# A nanobody against the putative F-box protein PP2-B12

The target is putative F-box protein PP2-B12, isoform X2, from Caesalpinioideae, possibly a single domain of it.

Target sequence: MASHDGQHKVTSSSNAHWKGDGTYEGDLEFSGLFRVPVRALNIVWGNDPRFWQFMYLKDDESRLIGFNQCALLVQVNWIEVTGKIPLSLLYRASSPTRYEIYYVVKFRVDAFGWHSAPIKFKVRLNNNNNNNNNGKEEEEEEEESEYEKSIIFEAYRKKQEEWHEIPGGEFSVSKKEGFVEFGMFEVESAWWKGNMVLAGVKIKAIV

The site spans strands and loops. The target's strands supply E80, K122 and F185, while its loops present H17, the hydrophobic V44, W45 and W78, and a stretch from V187 to W192. All structures and binding effects here come from computation, and none is measured.

The binder is a 112-residue nanobody, numbered sequentially along its chain.

Starting sequence: EVQLVESGGGLVQAGGSLRLSCVASGIDVKNAPLAWYRQPPGNERDWVATIGASYTSYADSVKGRFTVSRDNAKNTLYLQMNSLEPEDTATYYCWDYANEIWGQGTLVTVSS

Backbone model:
């Protein structure tokens, strides 16, 4: 057989993916809260309406959660959503150096597939300049915070049509240089899942 | 039309190495979610490795021995297999997540 009945085909290119727009919202001086709107995240297939669709939130929802847009995960068998924030935006000399990351999501009543494969959360700090102390010996491992945790989302899915802040990372900021990279992934199965709404990521300073 | 064509399989002694190739047409492998699976004789297909835009992942049984990569100029996905063991004997398939397309497979036999 030469074809599979004319199913939708993705001619995959960089155009199928949504690349984050670099927009950040934060008030670390007063609230200890930094918001990464969904359009500031990198979303594999984020430009393919078969998989993801961007939408505006209604005013009352927007006031409740602090975001004005969201992305509906229509259905995917691959979750790769990432963000990258300069540490200079999170560094506070006189304030707590520890942060927690929360993914702000809602499950529609028809959400499916969230019981089978765990969603993996990862955090990595990229510190560029640690090799000069004992430079003639083996490289000492830079103190790089790495977080990796997997969660089955079904418990959140069961509370339909309400916004959740799912914990998906922790890290500490000791200097201004470098970046924090974070993400949520499900890339190890071909299991389809869908009808989750993602509004963004909140990074909260912990005192 | 999306097609994936695997090659590079064969007979190899335990401890040896092979490099599998998966040549794609109808898709651009750059940043595409793609995977290698394998089917041991008489068993179901097992996940081996995935490669995405910013992420690679490996099954525990192959970590440190197998490496997935791609050559965008040749539109080809690779699986470098080192330190092969008899339990690595399987037909190896590449998989395109977006279109749900398998290749036809390439047989790897690892003799003891």
């Amino acid at each position: 057989m030469a074809s599979h009945d004319g199913q939708h085909k993705v001619t995959s290119s960089s155009n199928a993916h949504w690349k984050g727009d670099g927009t950040y919202e934060g008030d670390l001086e007063f609230s200890g809260l930094f918001r990464v709107p969904v359009r500031a995240l990198n979303i594999v297939w984020g430009n393919d309406p078969r998989f993801w669709q961007f939408m505006y939130l209604k005013d009352d929802e927007s006031r409740l959660i602090g975001f004005n847009q969201c992305a509906l995960l229509v259905q995917v068998n691959w979750i790769e959503v990432t963000g990258k924030i300069p540490l200079s935006l999170l560094y506070r000399a006189s304030s707590p150096t520890r942060y927690e990351i929360y993914y702000v999501v809602k499950f529609r009543v028809d959400a499916f597939g969230w019981h089978s494969a765990p969603i993996k959360f990862k955090v990595r700090l990229n510190n560029n300049n640690n090799n000069n102390n004992n430079g003639k010996e083996e490289e000492e491992e830079e103190e790089e915070s790495e977080y990796e945790k997997s969660i089955i989302f079904e418990a959140y899915r069961k509370k339909q049509e309400e916004w959740h802040e799912i914990p998906g990372g922790e890290f500490s900021v000791s200097k201004k240089e470098g970046f924090v990279e974070f993400g949520m992934f499900e890339v190890e199965s071909a299991w389809w899942k869908g009808n989750m709404v993602l509004a963004g990521v909140k990074i909260k300073a912990i005192v | 039309e999306v097609q994936l064509v695997e090659s590079g399989g064969g007979l190899v002694q335990a401890g040896g190495s092979l490099r599998l190739s998966c040549v794609a047409s109808g898709i651009d492998v750059k940043n595409a979610p793609l995977a290698w699976y394998r089917q041991p004789p008489g068993n179901e297909r097992d996940w081996v490795a995935t490669i995405g835009a910013s992420y690679t992942s490996y099954a525990d049984s192959v970590k440190g021995r197998f490496t997935v990569s791609r050559d965008n100029a040749k539109n080809t996905l690779y699986l470098q297999m080192n330190s092969l063991e008899p339990e690595d004997t399987a037909t190896y398939y590449c998989w395109d997540y977006a279109n749900e397309i398998w290749g036809q497979g390439t047989l790897v036999t690892v003799s003891s």

Its CDR1 lies against target H17, V44, W45 and W78. CDR2 hydrogen-bonds to target E80 and E188, and CDR3 meets target W45, N77, W78 and W192. Each mutant is built on the working design, the best so far.

## The loops around target W45 and W78

Relative to the starting design, A98K+N99K is predicted to bind far worse. In CDR3, A98 rests on target W45 and N99 only grazes target K9 and V10, while the mutant cannot be placed reliably. Long cationic side chains may be unwelcome beside hydrophobic groups and another lysine, though neither mutation is tested alone.

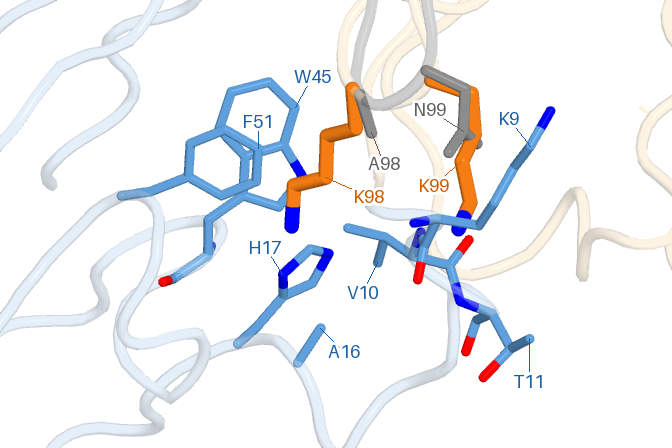
A98K+N99K laid onto the earlier pose near target K9, V10 and W45, with old side chains gray, new ones orange and target residues blue. Dashes in these pictures mark polar contacts in a single prediction; the text goes by what most predictions agree on, which may be fewer bonds.

After A98P, the predicted affinity for the target is lower. Proline keeps the alanine's contact with target W45 and also reaches target F51, so the contacts do not explain the loss. Its ring restricts the backbone, which may matter for CDR3 in this design.

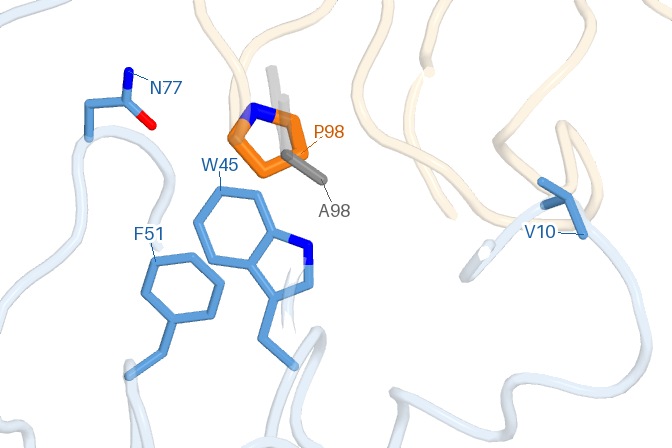
A98P with target V10, W45, F51 and N77.

In terms of modelled binding, I27V is neither a gain nor a loss. Neither side chain at this CDR1 position holds a lasting contact with the target, so trimming one carbon plausibly matters little. I27 stays.

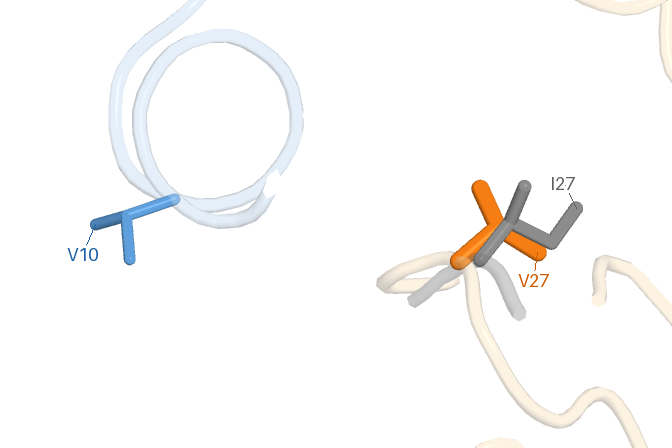
I27V with target V10.

Relative to the working design, G52K+A98W is expected to bind far worse. G52 in CDR2 skims target W78 and E80, and A98 sits against target W45. With both enlarged, no dependable binding position emerges. Crowding is a reasonable guess, but either mutation could be responsible.

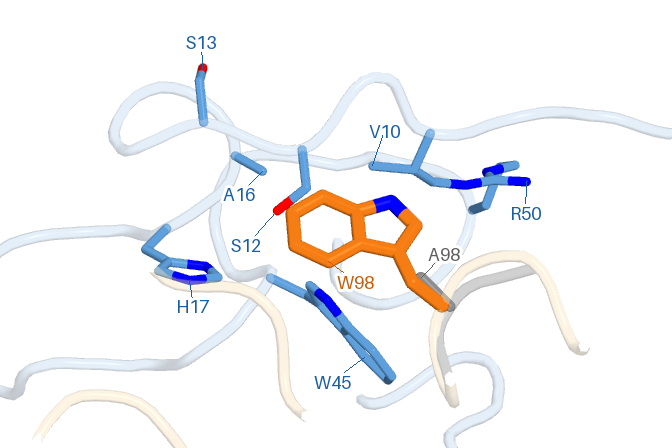
A98W laid onto the earlier pose near target V10, H17 and W45.

After G52M, the computed affinity is far lower. The complex again has no trustworthy arrangement, this time from a single mutation. Glycine has no side chain and allows unusual backbone angles, so it may be needed to let CDR2 lie close to target W78 and E80.

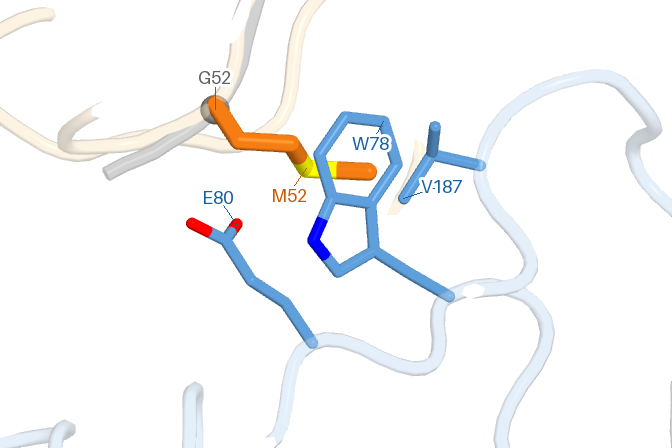
G52M laid onto the earlier pose near target W78, E80 and V187.

In terms of predicted binding, Y97F is about level with the working design. Phenylalanine keeps this CDR3 position's packing against target W45, N77 and W78 and its backbone hydrogen bond to N77, and adds contact with target A190. The ring seems to do the work, with the hydroxyl dispensable here. Y97 is retained.

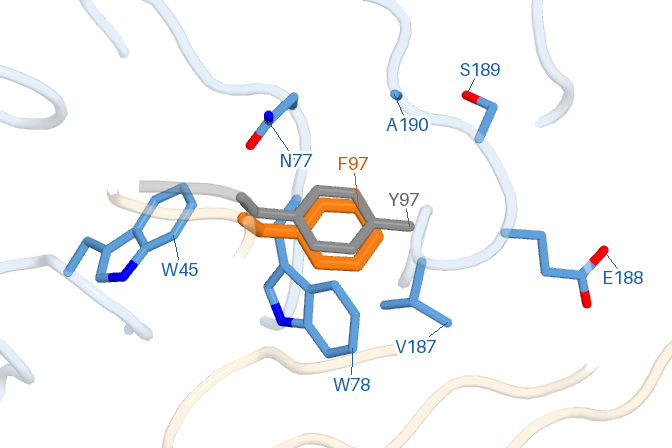
Y97F with target W45, N77, W78 and A190.

## Around target H17, W45 and E80

Relative to the working design, A53Q is predicted to bind better. The alanine in CDR2 offers only a backbone hydrogen bond to target E80. Glutamine keeps it and extends to target H17 and V44, probably covering surface that a methyl group cannot reach. The pose shifts, with binder N31 gaining contact with target S14 and binder P33 leaving V44. A53Q joins the working design.

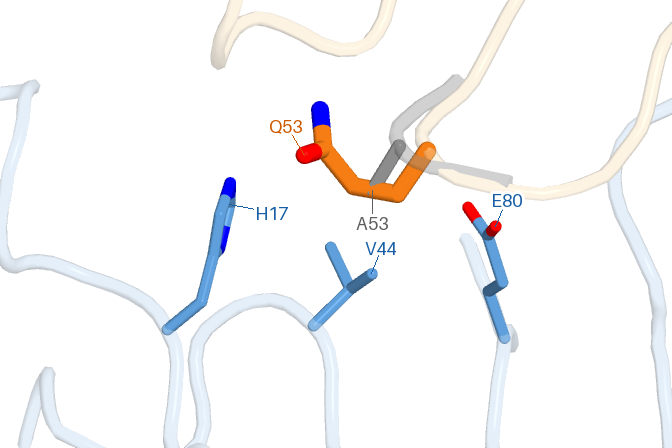
A53Q with target H17, V44 and E80.

After N31R, the modelled affinity is lower. The backbone hydrogen bond from this CDR1 position to target H17 survives, but arginine loses the asparagine's contact with target S14. A new contact between binder T56 and target E140 does not compensate. A compact polar side chain may fit this serine-rich loop better.

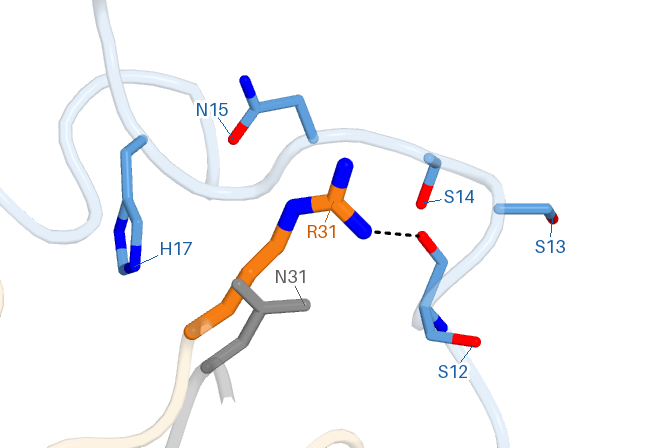
N31R with target S12, S13, S14 and H17.

In terms of predicted binding, A98P, now on the Q53 background, is a large step backward. Proline again touches target W45 and F51, where alanine meets only W45, while binder N31 loses target S14. A stiffer CDR3 might alter how the other loops sit, but the contacts hardly account for so large a drop.

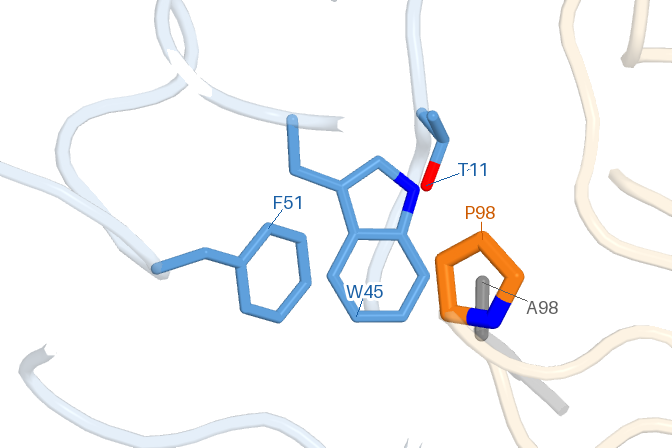
A98P with target T11, W45 and F51.

## The target's strands and neighboring loops

Relative to the working design, S54F+Y97V is expected to bind far worse. S54 in CDR2 hydrogen-bonds to target E80 through both backbone and side chain, and Y97 lies across target W45, N77, W78 and A190. The mutant has no reliable placement. Losing either the serine hydroxyl or the broad aromatic ring could explain this.

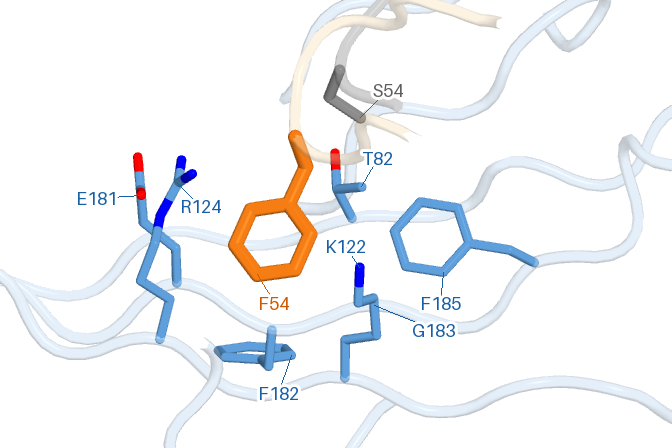
S54F with target T82, K122 and F185.

After N31H+S57N, the predicted affinity is far lower. N31 meets target S14 and H17, while S57 in CDR2 sits against target E188 and hydrogen-bonds to it. Both replacements are polar but larger, and the mutant's position on the target is uncertain. Size may matter at either site, and their effects cannot be separated.

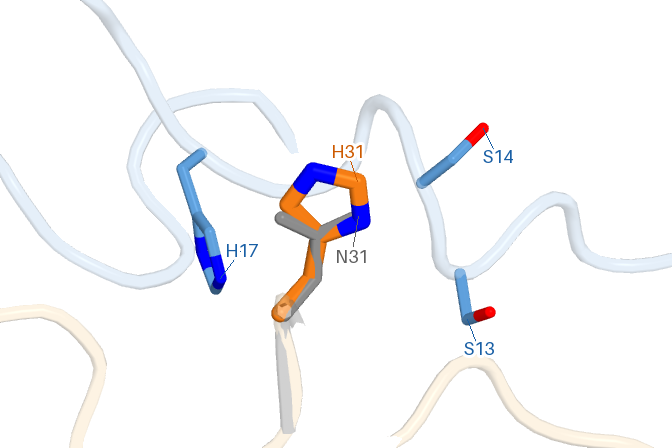
N31H laid onto the earlier pose near target S13, S14 and H17.

In terms of computed binding, I51L makes little difference. Both isomers only brush target W78 from CDR2, so the altered branching probably has little bearing on the interface. Binder Y55 gains packing against target K120 without evident benefit, and I51 stays.

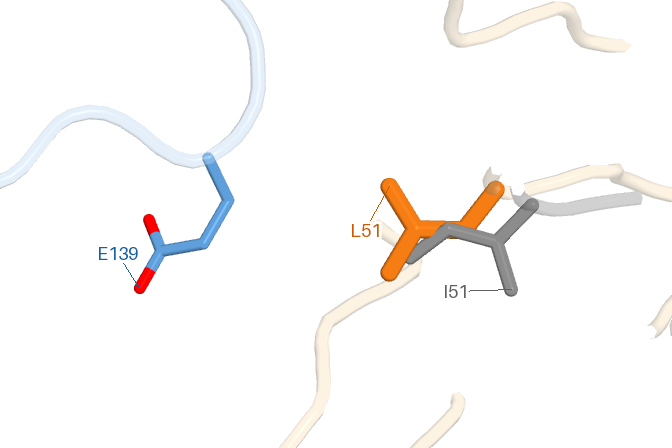
I51L with target E139.

Relative to the working design, Y55I+A98P is predicted to bind far better. Y55 in CDR2 hydrogen-bonds to target K120 and lies against target K122, F185 and V187. Isoleucine gives up both lysines, keeps F185 and V187, and adds target E80. P98 rests on target W45 as alanine does, now without reaching target F51, and binder Y97 gains target S189.

Since A98P alone is strongly unfavorable on this same background, Y55I makes the difference when proline is present. A compact, branched side chain may sit more snugly on the F185 and V187 patch. Y55I is never tested alone, so whether proline helps it is unknown. Both mutations are carried forward.

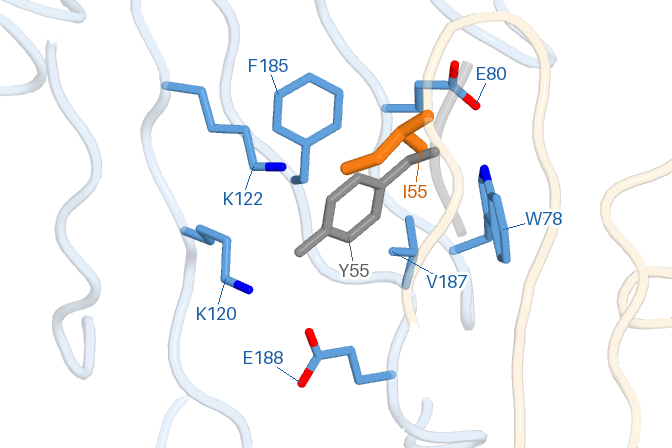
Y55I with target E80, K120, K122, F185 and V187.

## CDR1 and CDR2 at target S12, V44 and E80

After D28S, the expected affinity is lower. Aspartate and serine alike make only glancing contact with target S12, so the local contacts offer no explanation. Elsewhere, binder I55 loses target E80 and binder Y97 loses its packing on target W45 and S189. D28 may act indirectly by supporting the shape of CDR1.

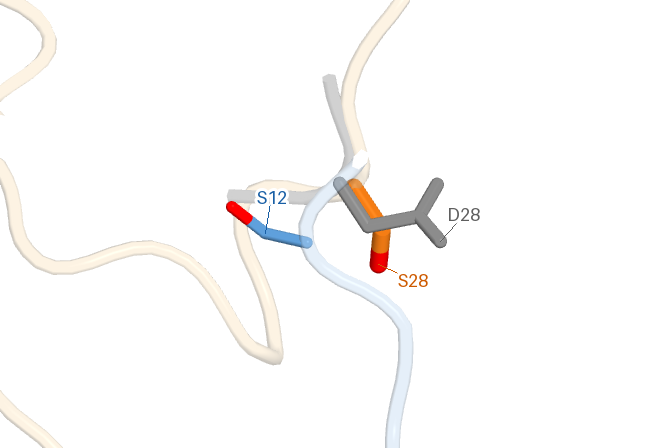
D28S with target S12.

In terms of predicted binding, Q53T is roughly a tie. Threonine keeps target V44 and the backbone hydrogen bond to target E80, trading contact with target H17 for a side-chain hydrogen bond to E80. Binder Y97 also loses its packing on target S189. These changes may balance, with reach to V44 being what both residues offer over alanine. Q53 stays.

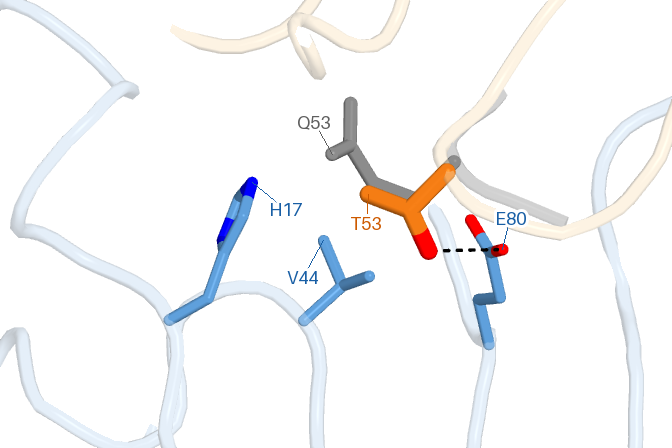
Q53T with target H17, V44 and E80.

## CDR2 and the CDR3 contact with target W192

Relative to the working design, G52Y+E100Y is predicted to bind far worse. G52 lies close to target W78 and E80, while E100 in CDR3 both packs against and hydrogen-bonds to target W192. The mutant yields no credible complex. Bulk at position 52 could be enough, as with G52M, but E100Y may contribute.

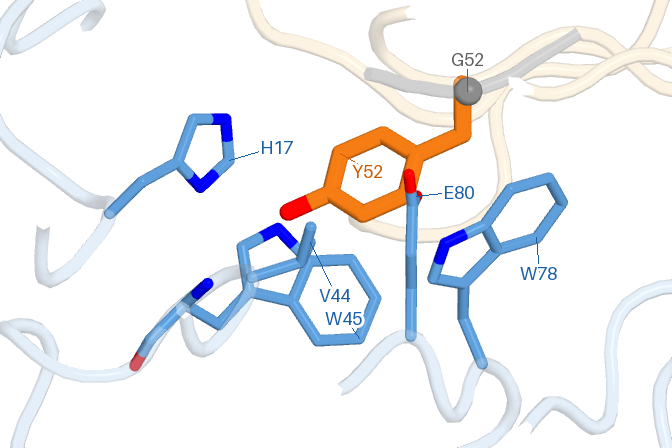
G52Y laid onto the earlier pose near target V44, W45, W78 and E80.

After S54R+E100D, the modelled affinity is far lower. Arginine keeps the backbone hydrogen bond to target E80 and reaches target T82, but loses the serine's side-chain bond. Aspartate, a carbon shorter than glutamate, no longer holds target W192. The pose shifts, and binder Y97 leaves target W45, while binder T50 and P98 gain packing on target V187 and F51, respectively. Either lost hydrogen bond could matter.

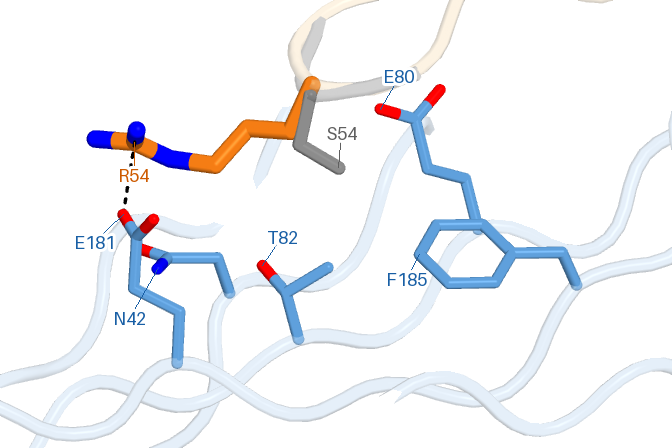
S54R with target E80, T82 and F185.

In terms of predicted binding, E100F is a step backward. Phenylalanine still lies against target W192 but cannot form the glutamate's hydrogen bond, and binder I55 loses target E80. This suggests that an aromatic neighbor serves this tryptophan less well than an acceptor for its indole NH. E100 stays.

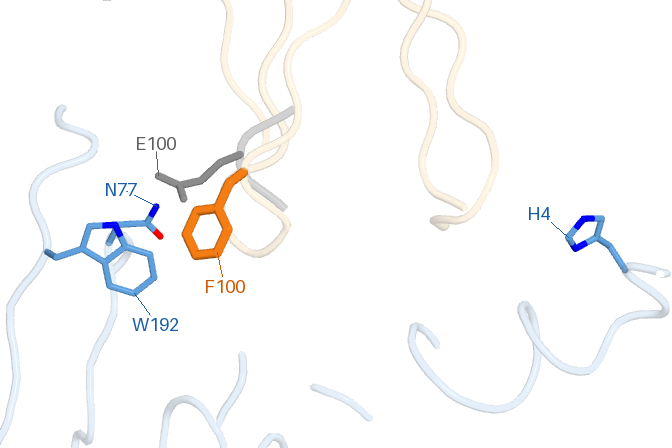
E100F with target H4, N77 and W192.

## The whole interface

The best design carries A53Q+Y55I+A98P. It is predicted to bind far better than the starting nanobody, with a confidently modelled interface.

Final sequence: EVQLVESGGGLVQAGGSLRLSCVASGIDVKNAPLAWYRQPPGNERDWVATIGQSITSYADSVKGRFTVSRDNAKNTLYLQMNSLEPEDTATYYCWDYPNEIWGQGTLVTVSS

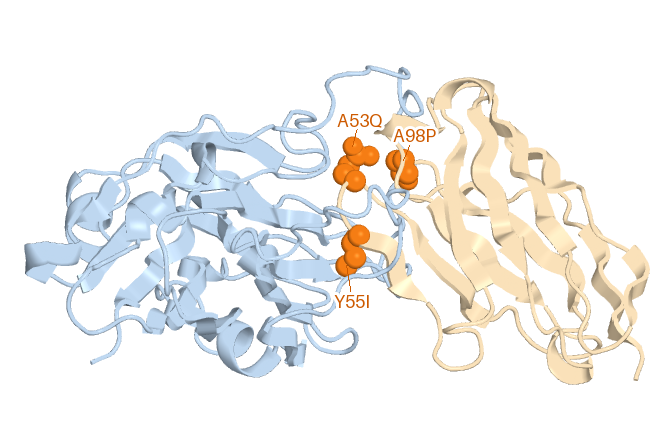
The final complex, with the target pale blue, the binder pale orange and side chains that differ from the start shown as orange spheres.

## What the target asks of a binder

In CDR2, the predictions favor glycine at 52, beside target W78, and glutamine or threonine at 53 to reach target V44. They favor isoleucine at 55 on target F185 and V187, at least when paired with P98. Serines at 54 and 57 hydrogen-bond to target E80 and E188 and look worth keeping, although their replacements appear only in double mutants. Binder P33 and T50 rest on target W78 and binder W47 on target E188, but these are never varied.

In CDR3, the predictions favor an aromatic ring at 97 across target W45, N77 and W78, and glutamate at 100, long enough to hydrogen-bond to target W192. Position 98 meets target W45 with a compact side chain, and proline there is favored only alongside I55. In CDR1, N31 and D28 fare better than the replacements tried, while conservative swaps at binder positions 27 and 51 matter little.

The predictions argue against bulk at binder position 52, arginine at 31, proline at 98 while Y55 remains, and giving up the hydrogen bond to target W192. Lysine or tryptophan at 98 is also suspect, though neither is tested alone.